# Reading an antibody interface with a YlxR family protein

The target is a YlxR family protein from Micrococcales. The site considered here spans helices, strands and loops, mixing hydrophobic side chains with charged ones.

Target sequence: MRPASIRARMDGTGHLRTDRQPPSHAGRRTCVGCRRRDDRSALLRVVALADAGPAADLISVVPDPQERRPGRGAWLHPRADCFEQAVRRRALGRALRLRAALDLSAVQEHLAAQ

The binder is an antibody Fv with a heavy chain (HC) and a light chain (LC).

Starting design: VH: QVQLQESGPGLVKPSETLSLTCTVSGFSAAFPPIHWVRQAPGKGLEWLGVIGIYGRTKYNTPFTSRLTISVDTSKNQFSLKLSSVTAADTAVYYCARLFEGAFLHWGQGTLVTVSS VL: EIVLTQSPDFQSVTPKEKVTITCRASQSVGSRLHWYQQKPDQSPKLLIKHASTLESGIPSRFSGSGSGTDFTLTINSLEAEDAATYYCQQSDTLPYTFGQGTKLEIK

Predicted structure:
């Protein structure tokens, strides 16, 4: 367990400032495939496509490499082995809080394009 | 890159079972949900059903008693079986998959004629 | 189930003119309405997804608009190759449904 940290950082205008960071895990996430923690920069965020209907039984999960899509995300090393583990363990539905059938093809295509 | 291809007999006798296969390529770890859609000659498109990554199915209501969609992951193949066919089941049958919520990828379609 | 009604069923159009095809849903589908083009003996081809998003590789003369129950596909300057049948399709609620189609012919 890592303790909370405090660090100096630049604000959005480039000026240096010091503040207490949000909870100590702001820069680290757990890969849903291998279950290891890593820096957020080493992981791919994936999200359910936001335009799914309220009673959707089939939901597309899409890559969000720029972390701009709304909604609950899950995090995954952008590697085939971690993706395969996440699929085998059914971890993406659980992490995204989805009971629907999932279409993971956009994530697969993203990983293949690297 | 993603390719789907339907195959099966072009002629089926009334009261028998129509059986088609969709071979899917371009995937390594998980199959996407595969949908089946048909189109009677000169008519519009009709959604039949879907099978998801773990084998769960949903069927269009008129077909729930006659339709079976299944998958053989070792062969990258999906199957459609429609029992007790009549002339009304004559159609071009497509397999298709979503990308970002819409049907981007379709097979070429295969005509099945139901006739004595 | 959600019924999609297209208008017109058929239209004969002069090249370079603007074409408008409408799709009305029997209940709201939000933005979960998509447009396809189908030429004889071919599979449907996705044109517009989520009411207004042009699919990659589709010419910019195609556009879509609308939300809820009323949707429009526009071809801003018709080309001869646009002769085809056009379908709307909703993905809001299973079963997915298609409009009855609009056939465009070129004069």
């Amino acid at each position: 367990m890592r303790p909370a940290s405090i660090r100096a950082r630049m604000d959005g205008t480039g000026h240096l400032r010091t503040d207490r960071q949000p909870p100590s895990h702001a820069g680290r996430r757990t890969c849903v495939g291998c279950r290891r923690r890593d820096d957020r920069s080493a992981l791919l965020r994936v999200v359910a496509l936001a335009d799914a209907g309220p009673a959707a039984d089939l939901i597309s999960v899409v890559p969000d490499p720029q972390e701009r899509r709304p909604g609950r995300g899950a995090w995954l090393h952008p590697r085939a082995d971690c993706f395969e583990q996440a699929v085998r363990r059914r971890a993406l539905g659980r992490a995204l809080r989805l009971r629907a059938a999932l279409d993971l093809s956009a994530v697969q295509e993203h990983l293949a394009a690297q | 890159q993603v390719q789907l291809q339907e195959s099966g007999p072009g002629l089926v006798k009334p009261s028998e079972t129509l059986s088609l296969t969709c071979t899917v390529s371009g995937f390594s770890a998980a199959f996407p949900p595969i949908h089946w859609v048909r189109q009677a000659p000169g008519k519009g498109l009709e959604w039949l059903g879907v099978i998801g990554i773990y084998g769960r199915t949903k069927y269009n209501t008129p077909f729930t008693s006659r339709l079976t969609i299944s998958v053989d992951t070792s062969k990258n193949q999906f199957s459609l079986k429609l029992s007790s066919v009549t002339a009304a089941d004559t159609a071009v049958y497509y397999c298709a998959r979503l990308f970002e919520g819409a049907f981007l990828h379709w097979g070429q379609g295969t005509l099945v004629t139901v006739s004595s | 189930e959600i019924v999609l009604t297209q208008s017109p069923d058929f239209q004969s159009v002069t090249p370079k003119e603007k074409v408008t095809i409408t799709c009305r849903a029997s209940q709201s589908v939000g933005s979960r309405l998509h447009w396809y083009q189908q030429k004889p003996d071919q599979s449907p081809k996705l044109l517009i997804k989520h009411a207004s998003t042009l699919e990659s590789g589709i010419p910019s003369r195609f556009s879509g608009s609308g939300s809820g129950t009323d949707f429009t596909l526009t071809i801003n300057s018709l080309e001869a190759e646009d002769a085809a049948t056009y379908y709307c399709q909703q993905s809001d609620t299973l079963p997915y449904t298609f409009g009855q189609g609009t056939k465009l012919e070129i004069k």

Numbering runs sequentially along each chain, without an antibody numbering scheme. Every verdict on binding comes from a computed interface, so neither structures nor outcomes are measured. Each mutant is built on the running best, initially the starting design, and compared with it.

## HC p.Tyr54Phe

Problem: What happens when this CDR-H2 ring loses its hydroxyl?

Solution: The mutant is less likely to bind, by the model, and is set aside. Neither it nor the starting design can be placed reliably on the target, so contacts cannot explain the difference.

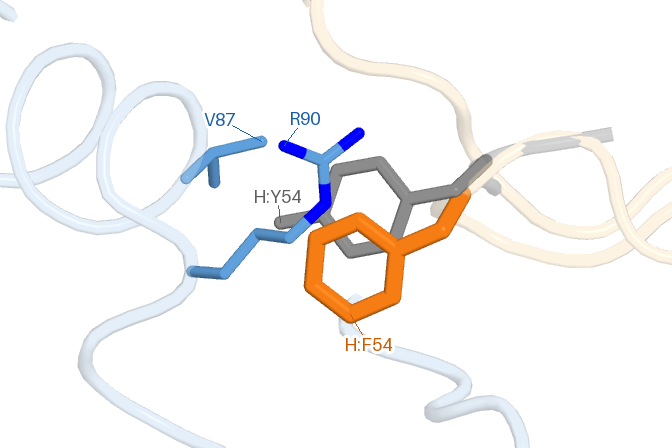
HC p.Tyr54Phe, with the old side chain gray, the new one orange, and target Val87 and Arg90 blue. The close-ups each come from a single predicted structure, whose polar contacts are dashed; the discussion ignores those that don't recur across predictions.

## HC p.Arg56Glu

Problem: What does reversing a charge in CDR-H2 do?

Solution: Predicted binding becomes far more likely, making this the running best. A reliable pose emerges, with HC Glu56 against target Ala101. The target is rich in arginine, including nearby Arg99, so an acid may relieve electrostatic repulsion, although it forms no salt bridge.

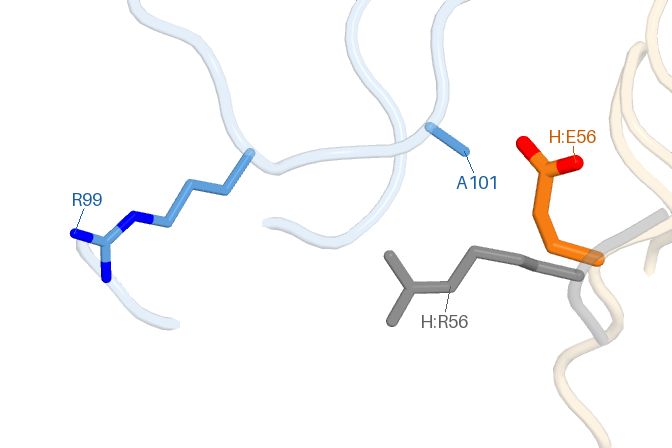
HC p.Arg56Glu with target Arg99 and Ala101.

## HC p.Pro33Asn

Problem: How does a polar amide compare with proline in CDR-H1?

Solution: The model finds binding about as likely, and proline stays. HC Pro33 rests against target Leu58 and Asp103; asparagine keeps the Asp103 contact and hydrogen-bonds to the target Leu102 backbone. HC Val2 and Phe27 gain contacts while HC Glu56 leaves target Ala101, so gains and losses may cancel.

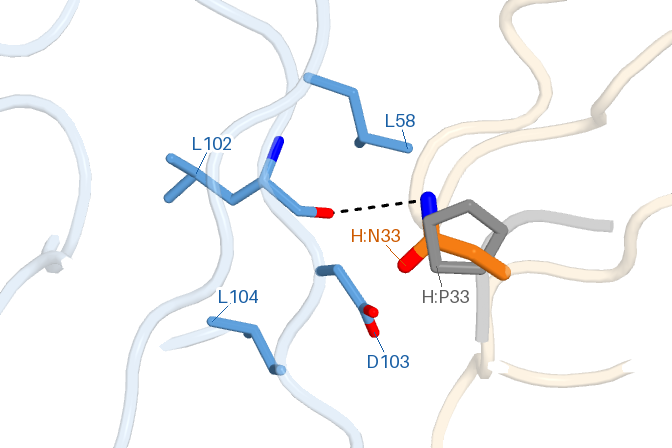
HC p.Pro33Asn among target Leu58, Leu102, Asp103 and Leu104.

## HC p.Glu56Val

Problem: What follows when a short, branched hydrophobe replaces the CDR-H2 acid?

Solution: This mutant is far less likely to bind, by the model. Valine loses the contact with target Ala101, and the HC Ala29 backbone loses its hydrogen bond to target Gln108. Either shorter reach or missing charge could be responsible. Glutamate stays.

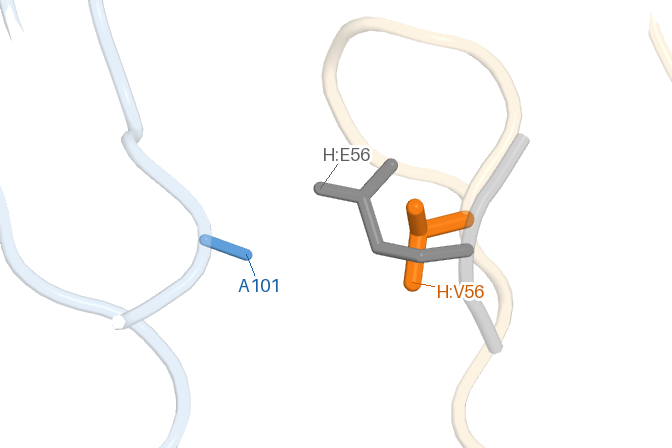
HC p.Glu56Val beside target Ala101.

## HC p.Arg97Tyr, LC p.Arg32Ile and LC p.Asp92Met

Problem: What if three charged side chains become neutral together?

Solution: The modelled chance of binding falls sharply, and none is kept. HC Arg97 had offered a hydrogen bond to target Ser105 and a salt bridge to Glu109, while LC Arg32 and Asp92 only grazed target Asp51 and Ala56, respectively. The mutant has no dependable pose, and no single mutation can be blamed.

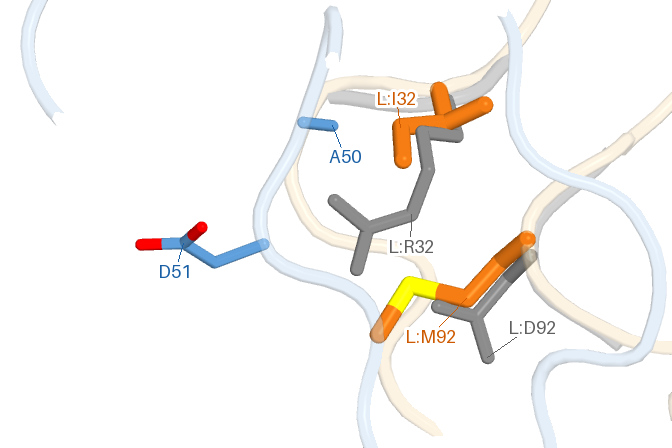
LC p.Arg32Ile and p.Asp92Met laid onto the earlier design's pose, with target Ala50 and Asp51.

## HC p.Glu56Leu

Problem: How does a longer hydrophobe fare in place of the acid?

Solution: Leucine makes predicted binding far less likely, so glutamate remains. It holds no steady contact with target Ala101, and HC Ala29 loses its contacts with target Phe83 and Gln108. With arginine, valine and leucine all well behind glutamate, negative charge seems a better explanation than size.

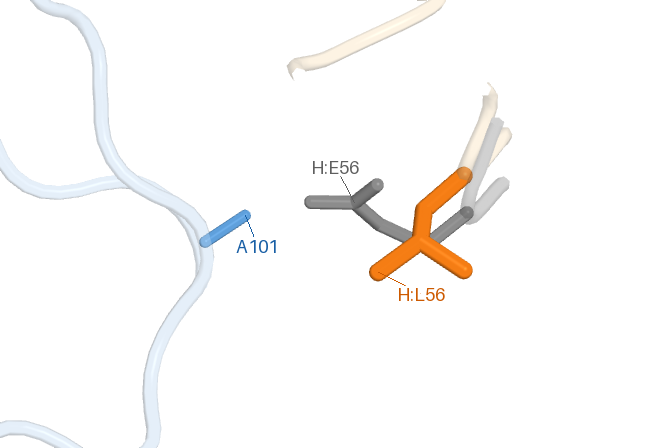
HC p.Glu56Leu beside target Ala101.

## LC p.Asp92Tyr

Problem: What comes of exchanging a small CDR-L3 acid for an aromatic ring?

Solution: The mutant is more likely to bind, by the model, and becomes the running best. Aspartate only brushed target Ala56, whereas tyrosine lies along target Ala52, Gly53 and Pro54, with a hydrogen bond joining its backbone to that of Gly53. These small residues plausibly leave a surface that suits a flat ring. LC Ser31 and Arg32 also gain hydrogen bonds to this loop.

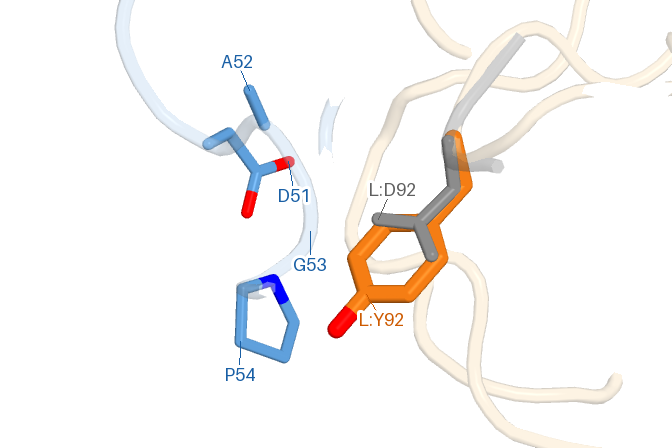
LC p.Asp92Tyr with target Asp51, Ala52, Gly53 and Pro54.

## HC p.Ile53Val, HC p.Gly101Thr and LC p.Ser31Lys

Problem: What results from trimming one side chain and enlarging two residues?

Solution: Binding is less likely in the model, and the set is dropped. HC Ile53 had packed against target Leu104; valine merely skims target Val87 and Leu102. Backbone hydrogen bonds from HC Gly101 to target Ser60 and from LC Ser31 to target Asp51 also disappear. New CDR-H1 contacts apparently cannot offset these combined losses.

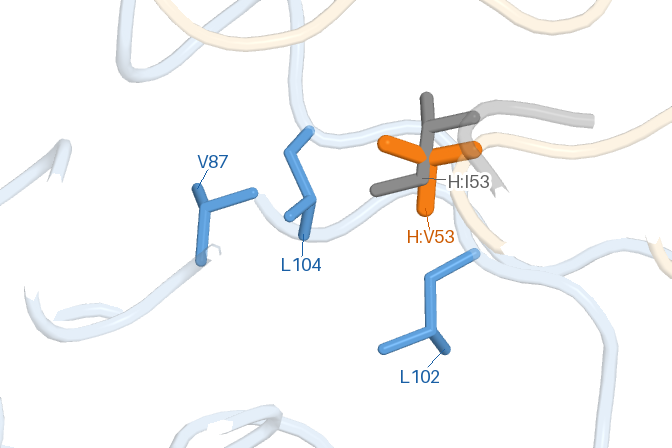
HC p.Ile53Val among target Val87, Leu102 and Leu104.

## HC p.Ala30Lys, HC p.Phe99Tyr and LC p.Arg32Leu

Problem: Suppose CDR-H1 gains a positive charge, CDR-H3 gains a hydroxyl and CDR-L1 loses a charge. What then?

Solution: The model makes this mutant much less likely to bind, so the running best stands. HC Lys30 loses alanine's backbone hydrogen bond to target Gln108, and LC Leu32 cannot reproduce arginine's bond to the target Ala50 backbone. HC Tyr99 still meets target Ala106 and Glu109, which casts suspicion on the lost hydrogen bonds without isolating a cause.

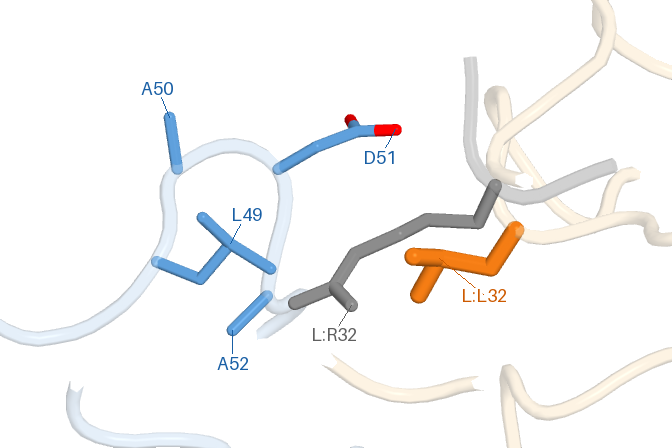
LC p.Arg32Leu with target Leu49, Ala50, Asp51 and Ala52.

## HC p.Phe99Tyr, HC p.Glu100Ala and LC p.Arg32Leu

Problem: What if the same tyrosine and leucine instead accompany removal of a CDR-H3 acid?

Solution: Predicted binding is again far less likely, and nothing carries forward. HC Tyr99 retains the ring's contacts, and HC Ala100 skims the same residues as glutamate. LC Leu32 rests on target Asp51 but lacks the bond to the Ala50 backbone. That loss is a plausible cause in both mutants, though they also share HC Tyr99.

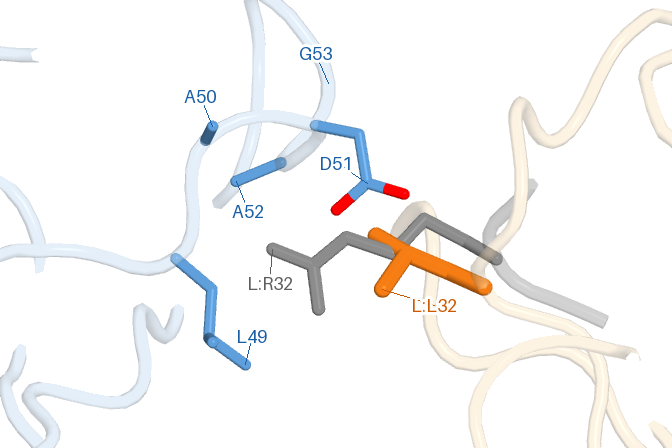
LC p.Arg32Leu along the target loop from Leu49 to Gly53.

## HC p.Pro33Thr, HC p.Tyr54Phe and HC p.Arg97Ser

Problem: How does the design respond to a mutation in each HC loop?

Solution: It is more likely to bind, by the model, and all three enter the running best. HC Thr33 keeps proline's contact with target Asp103 and adds a backbone hydrogen bond to target Ser105; unlike proline, threonine has a backbone NH to donate. HC Phe54 still packs against target Val87 and Arg90, without tyrosine's hydrogen bond.

HC Ser97 gives up arginine's bonds to target Ser105 and Glu109, while HC Val2 and Phe27 settle against that helix. This rearrangement may outweigh the losses, which include the HC Glu56 contact with target Ala101, but the credit belongs to the set.

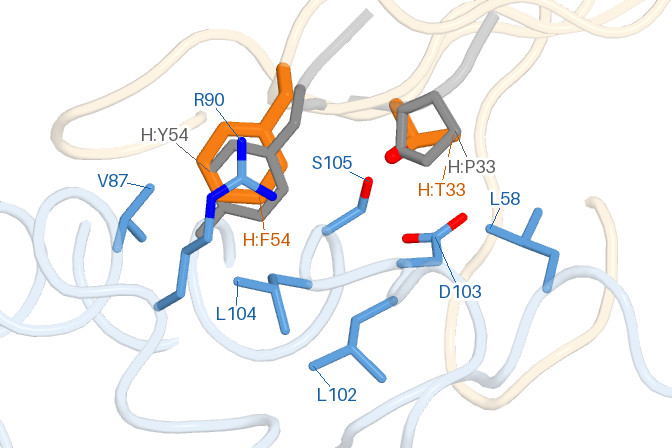
HC p.Pro33Thr and p.Tyr54Phe with target residues including Val87, Arg90, Asp103 and Ser105.

## HC p.Ile53Asn

Problem: What does an amide do in place of this CDR-H2 hydrophobe?

Solution: It lowers the predicted likelihood of binding, and isoleucine is retained. In the running best, HC Ile53 nestles against target Phe83 and Val87; asparagine meets target Leu104 instead. This hydrophobic patch probably offers an amide little compensation for shedding water.

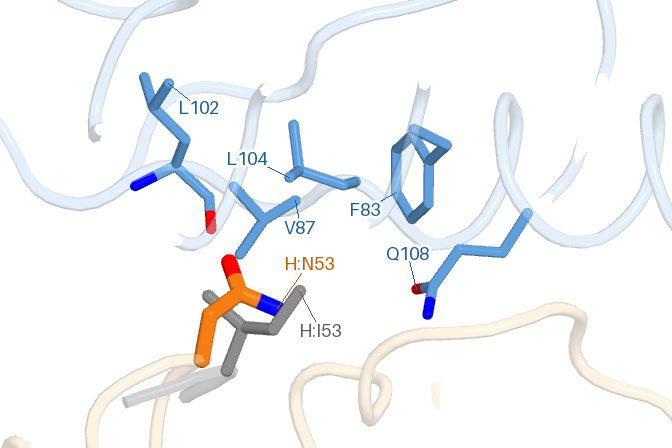
HC p.Ile53Asn among target Phe83, Val87, Leu102, Leu104 and Gln108.

## HC p.His35Trp, HC p.Phe54Gln and LC p.Tyr96Leu

Problem: What happens when one ring grows and two others are removed?

Solution: The model judges binding less likely, leaving the running best unchanged. HC Trp35 packs against target Leu58 and hydrogen-bonds to Asp103, both of which histidine only grazed. HC Gln54 hydrogen-bonds to target Arg90 and the Val87 backbone, where phenylalanine simply packed. LC Leu96 loses a faint contact with target Leu58. These contacts do not readily explain the decline, a reminder that extra hydrogen bonds guarantee nothing.

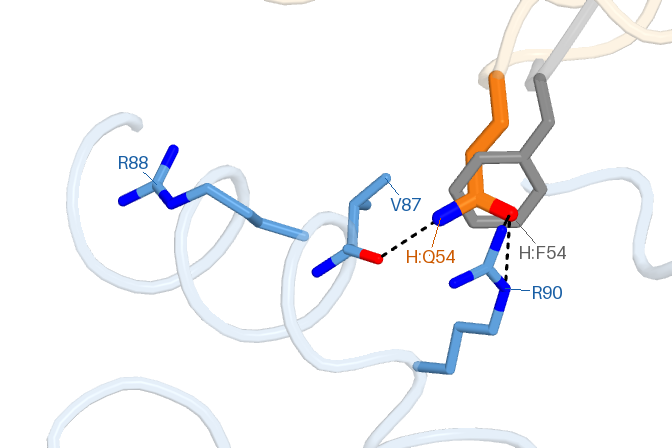
HC p.Phe54Gln with target Val87, Arg88 and Arg90.

## HC p.Phe27Leu, HC p.Glu100Val and LC p.Arg32Gln

Problem: How do smaller, neutral residues compare with a ring and two charges?

Solution: This mutant is far less likely to bind, by the model, and is discarded. HC Leu27 loses the ring's packing against target Ser105, Gln108 and Glu109, and HC Ser28 loses its hydrogen bonds to target Gln108. HC Val100 keeps touching target Val62 but forfeits a salt bridge to Arg69. LC Gln32 bonds to target Asp51 in place of the Leu49 and Ala50 backbones. Any of these could contribute.

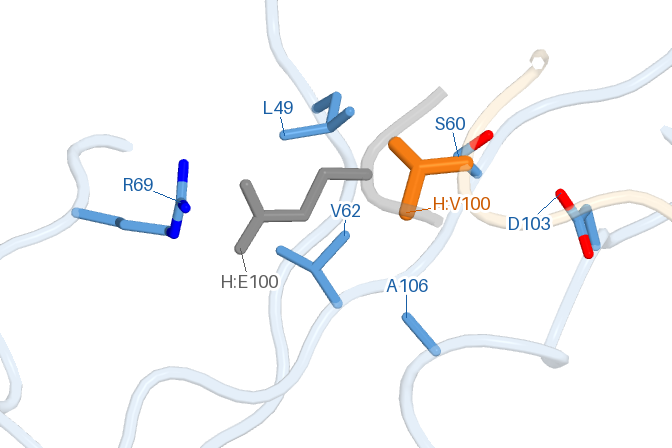
HC p.Glu100Val with target residues including Leu49, Val62 and Arg69.

## HC p.Phe54Tyr

Problem: What does restoring the CDR-H2 hydroxyl do in this background?

Solution: Predicted binding is about equally likely, so phenylalanine stays. Both rings lie against target Val87 and Arg90, and tyrosine adds a hydrogen bond to the Val87 backbone that may only repay the cost of leaving water. The earlier three-mutation gain therefore probably arose at HC 33, HC 97 or both. Tyrosine's advantage in the starting design appears to depend on context.

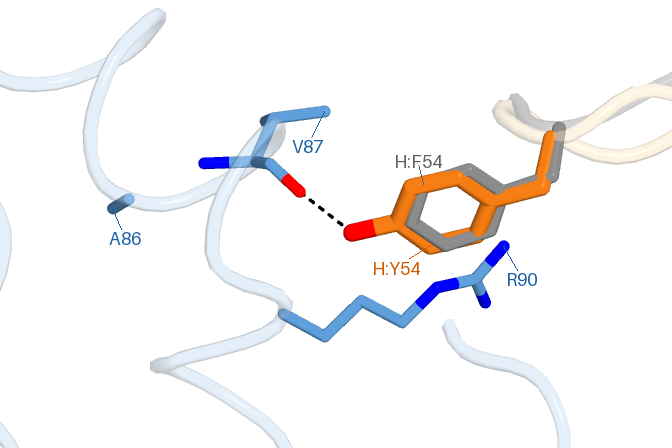
HC p.Phe54Tyr with target Ala86, Val87 and Arg90.

## The resulting design

The overall best carries HC p.Pro33Thr, p.Tyr54Phe, p.Arg56Glu and p.Arg97Ser, plus LC p.Asp92Tyr. By the model, it is far more likely to bind than the start, and its interface is confidently predicted.

Final design: VH: QVQLQESGPGLVKPSETLSLTCTVSGFSAAFPTIHWVRQAPGKGLEWLGVIGIFGETKYNTPFTSRLTISVDTSKNQFSLKLSSVTAADTAVYYCASLFEGAFLHWGQGTLVTVSS VL: EIVLTQSPDFQSVTPKEKVTITCRASQSVGSRLHWYQQKPDQSPKLLIKHASTLESGIPSRFSGSGSGTDFTLTINSLEAEDAATYYCQQSYTLPYTFGQGTKLEIK

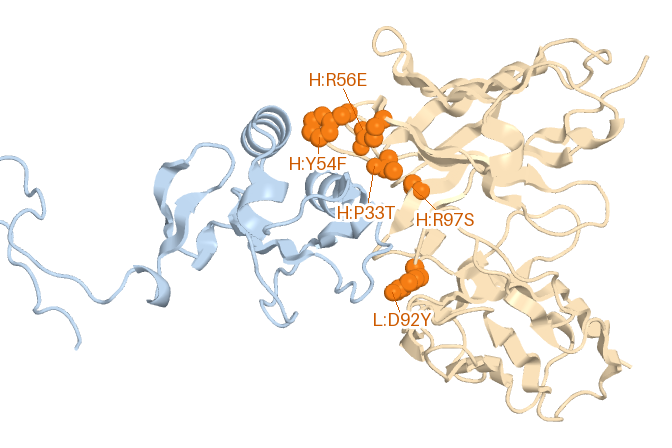
The whole final complex, with the target pale blue, the binder pale orange and side chains that differ from the start as orange spheres.

## What this target wants from a binder

In CDR-H2, the predictions favor glutamate at HC 56, probably for its charge, since it has no steady contact in the final pose. They also favor isoleucine at HC 53 against target Phe83 and Val87, and either phenylalanine or tyrosine at HC 54 against target Val87 and Arg90.

Along the target loop from Leu49 to Asp57, they favor tyrosine at LC 92 and, judging only from combined mutations, arginine at LC 32 to bond with the backbone. LC Thr93 and Leu94 hold target Asp57.

The target helix bearing Ser105, Gln108 and Glu109 takes backbone hydrogen bonds from CDR-H1 and packing from HC Phe27, Phe99 and His105. Combined mutations support keeping the ring at HC 27, pairing HC Thr33 with Ser97, and retaining HC Glu100 opposite target Arg69.

The predictions disfavor arginine, valine or leucine at HC 56, asparagine at HC 53, and every tested combination that removes LC Arg32. They give little reason to add a polar group merely because it can form another hydrogen bond.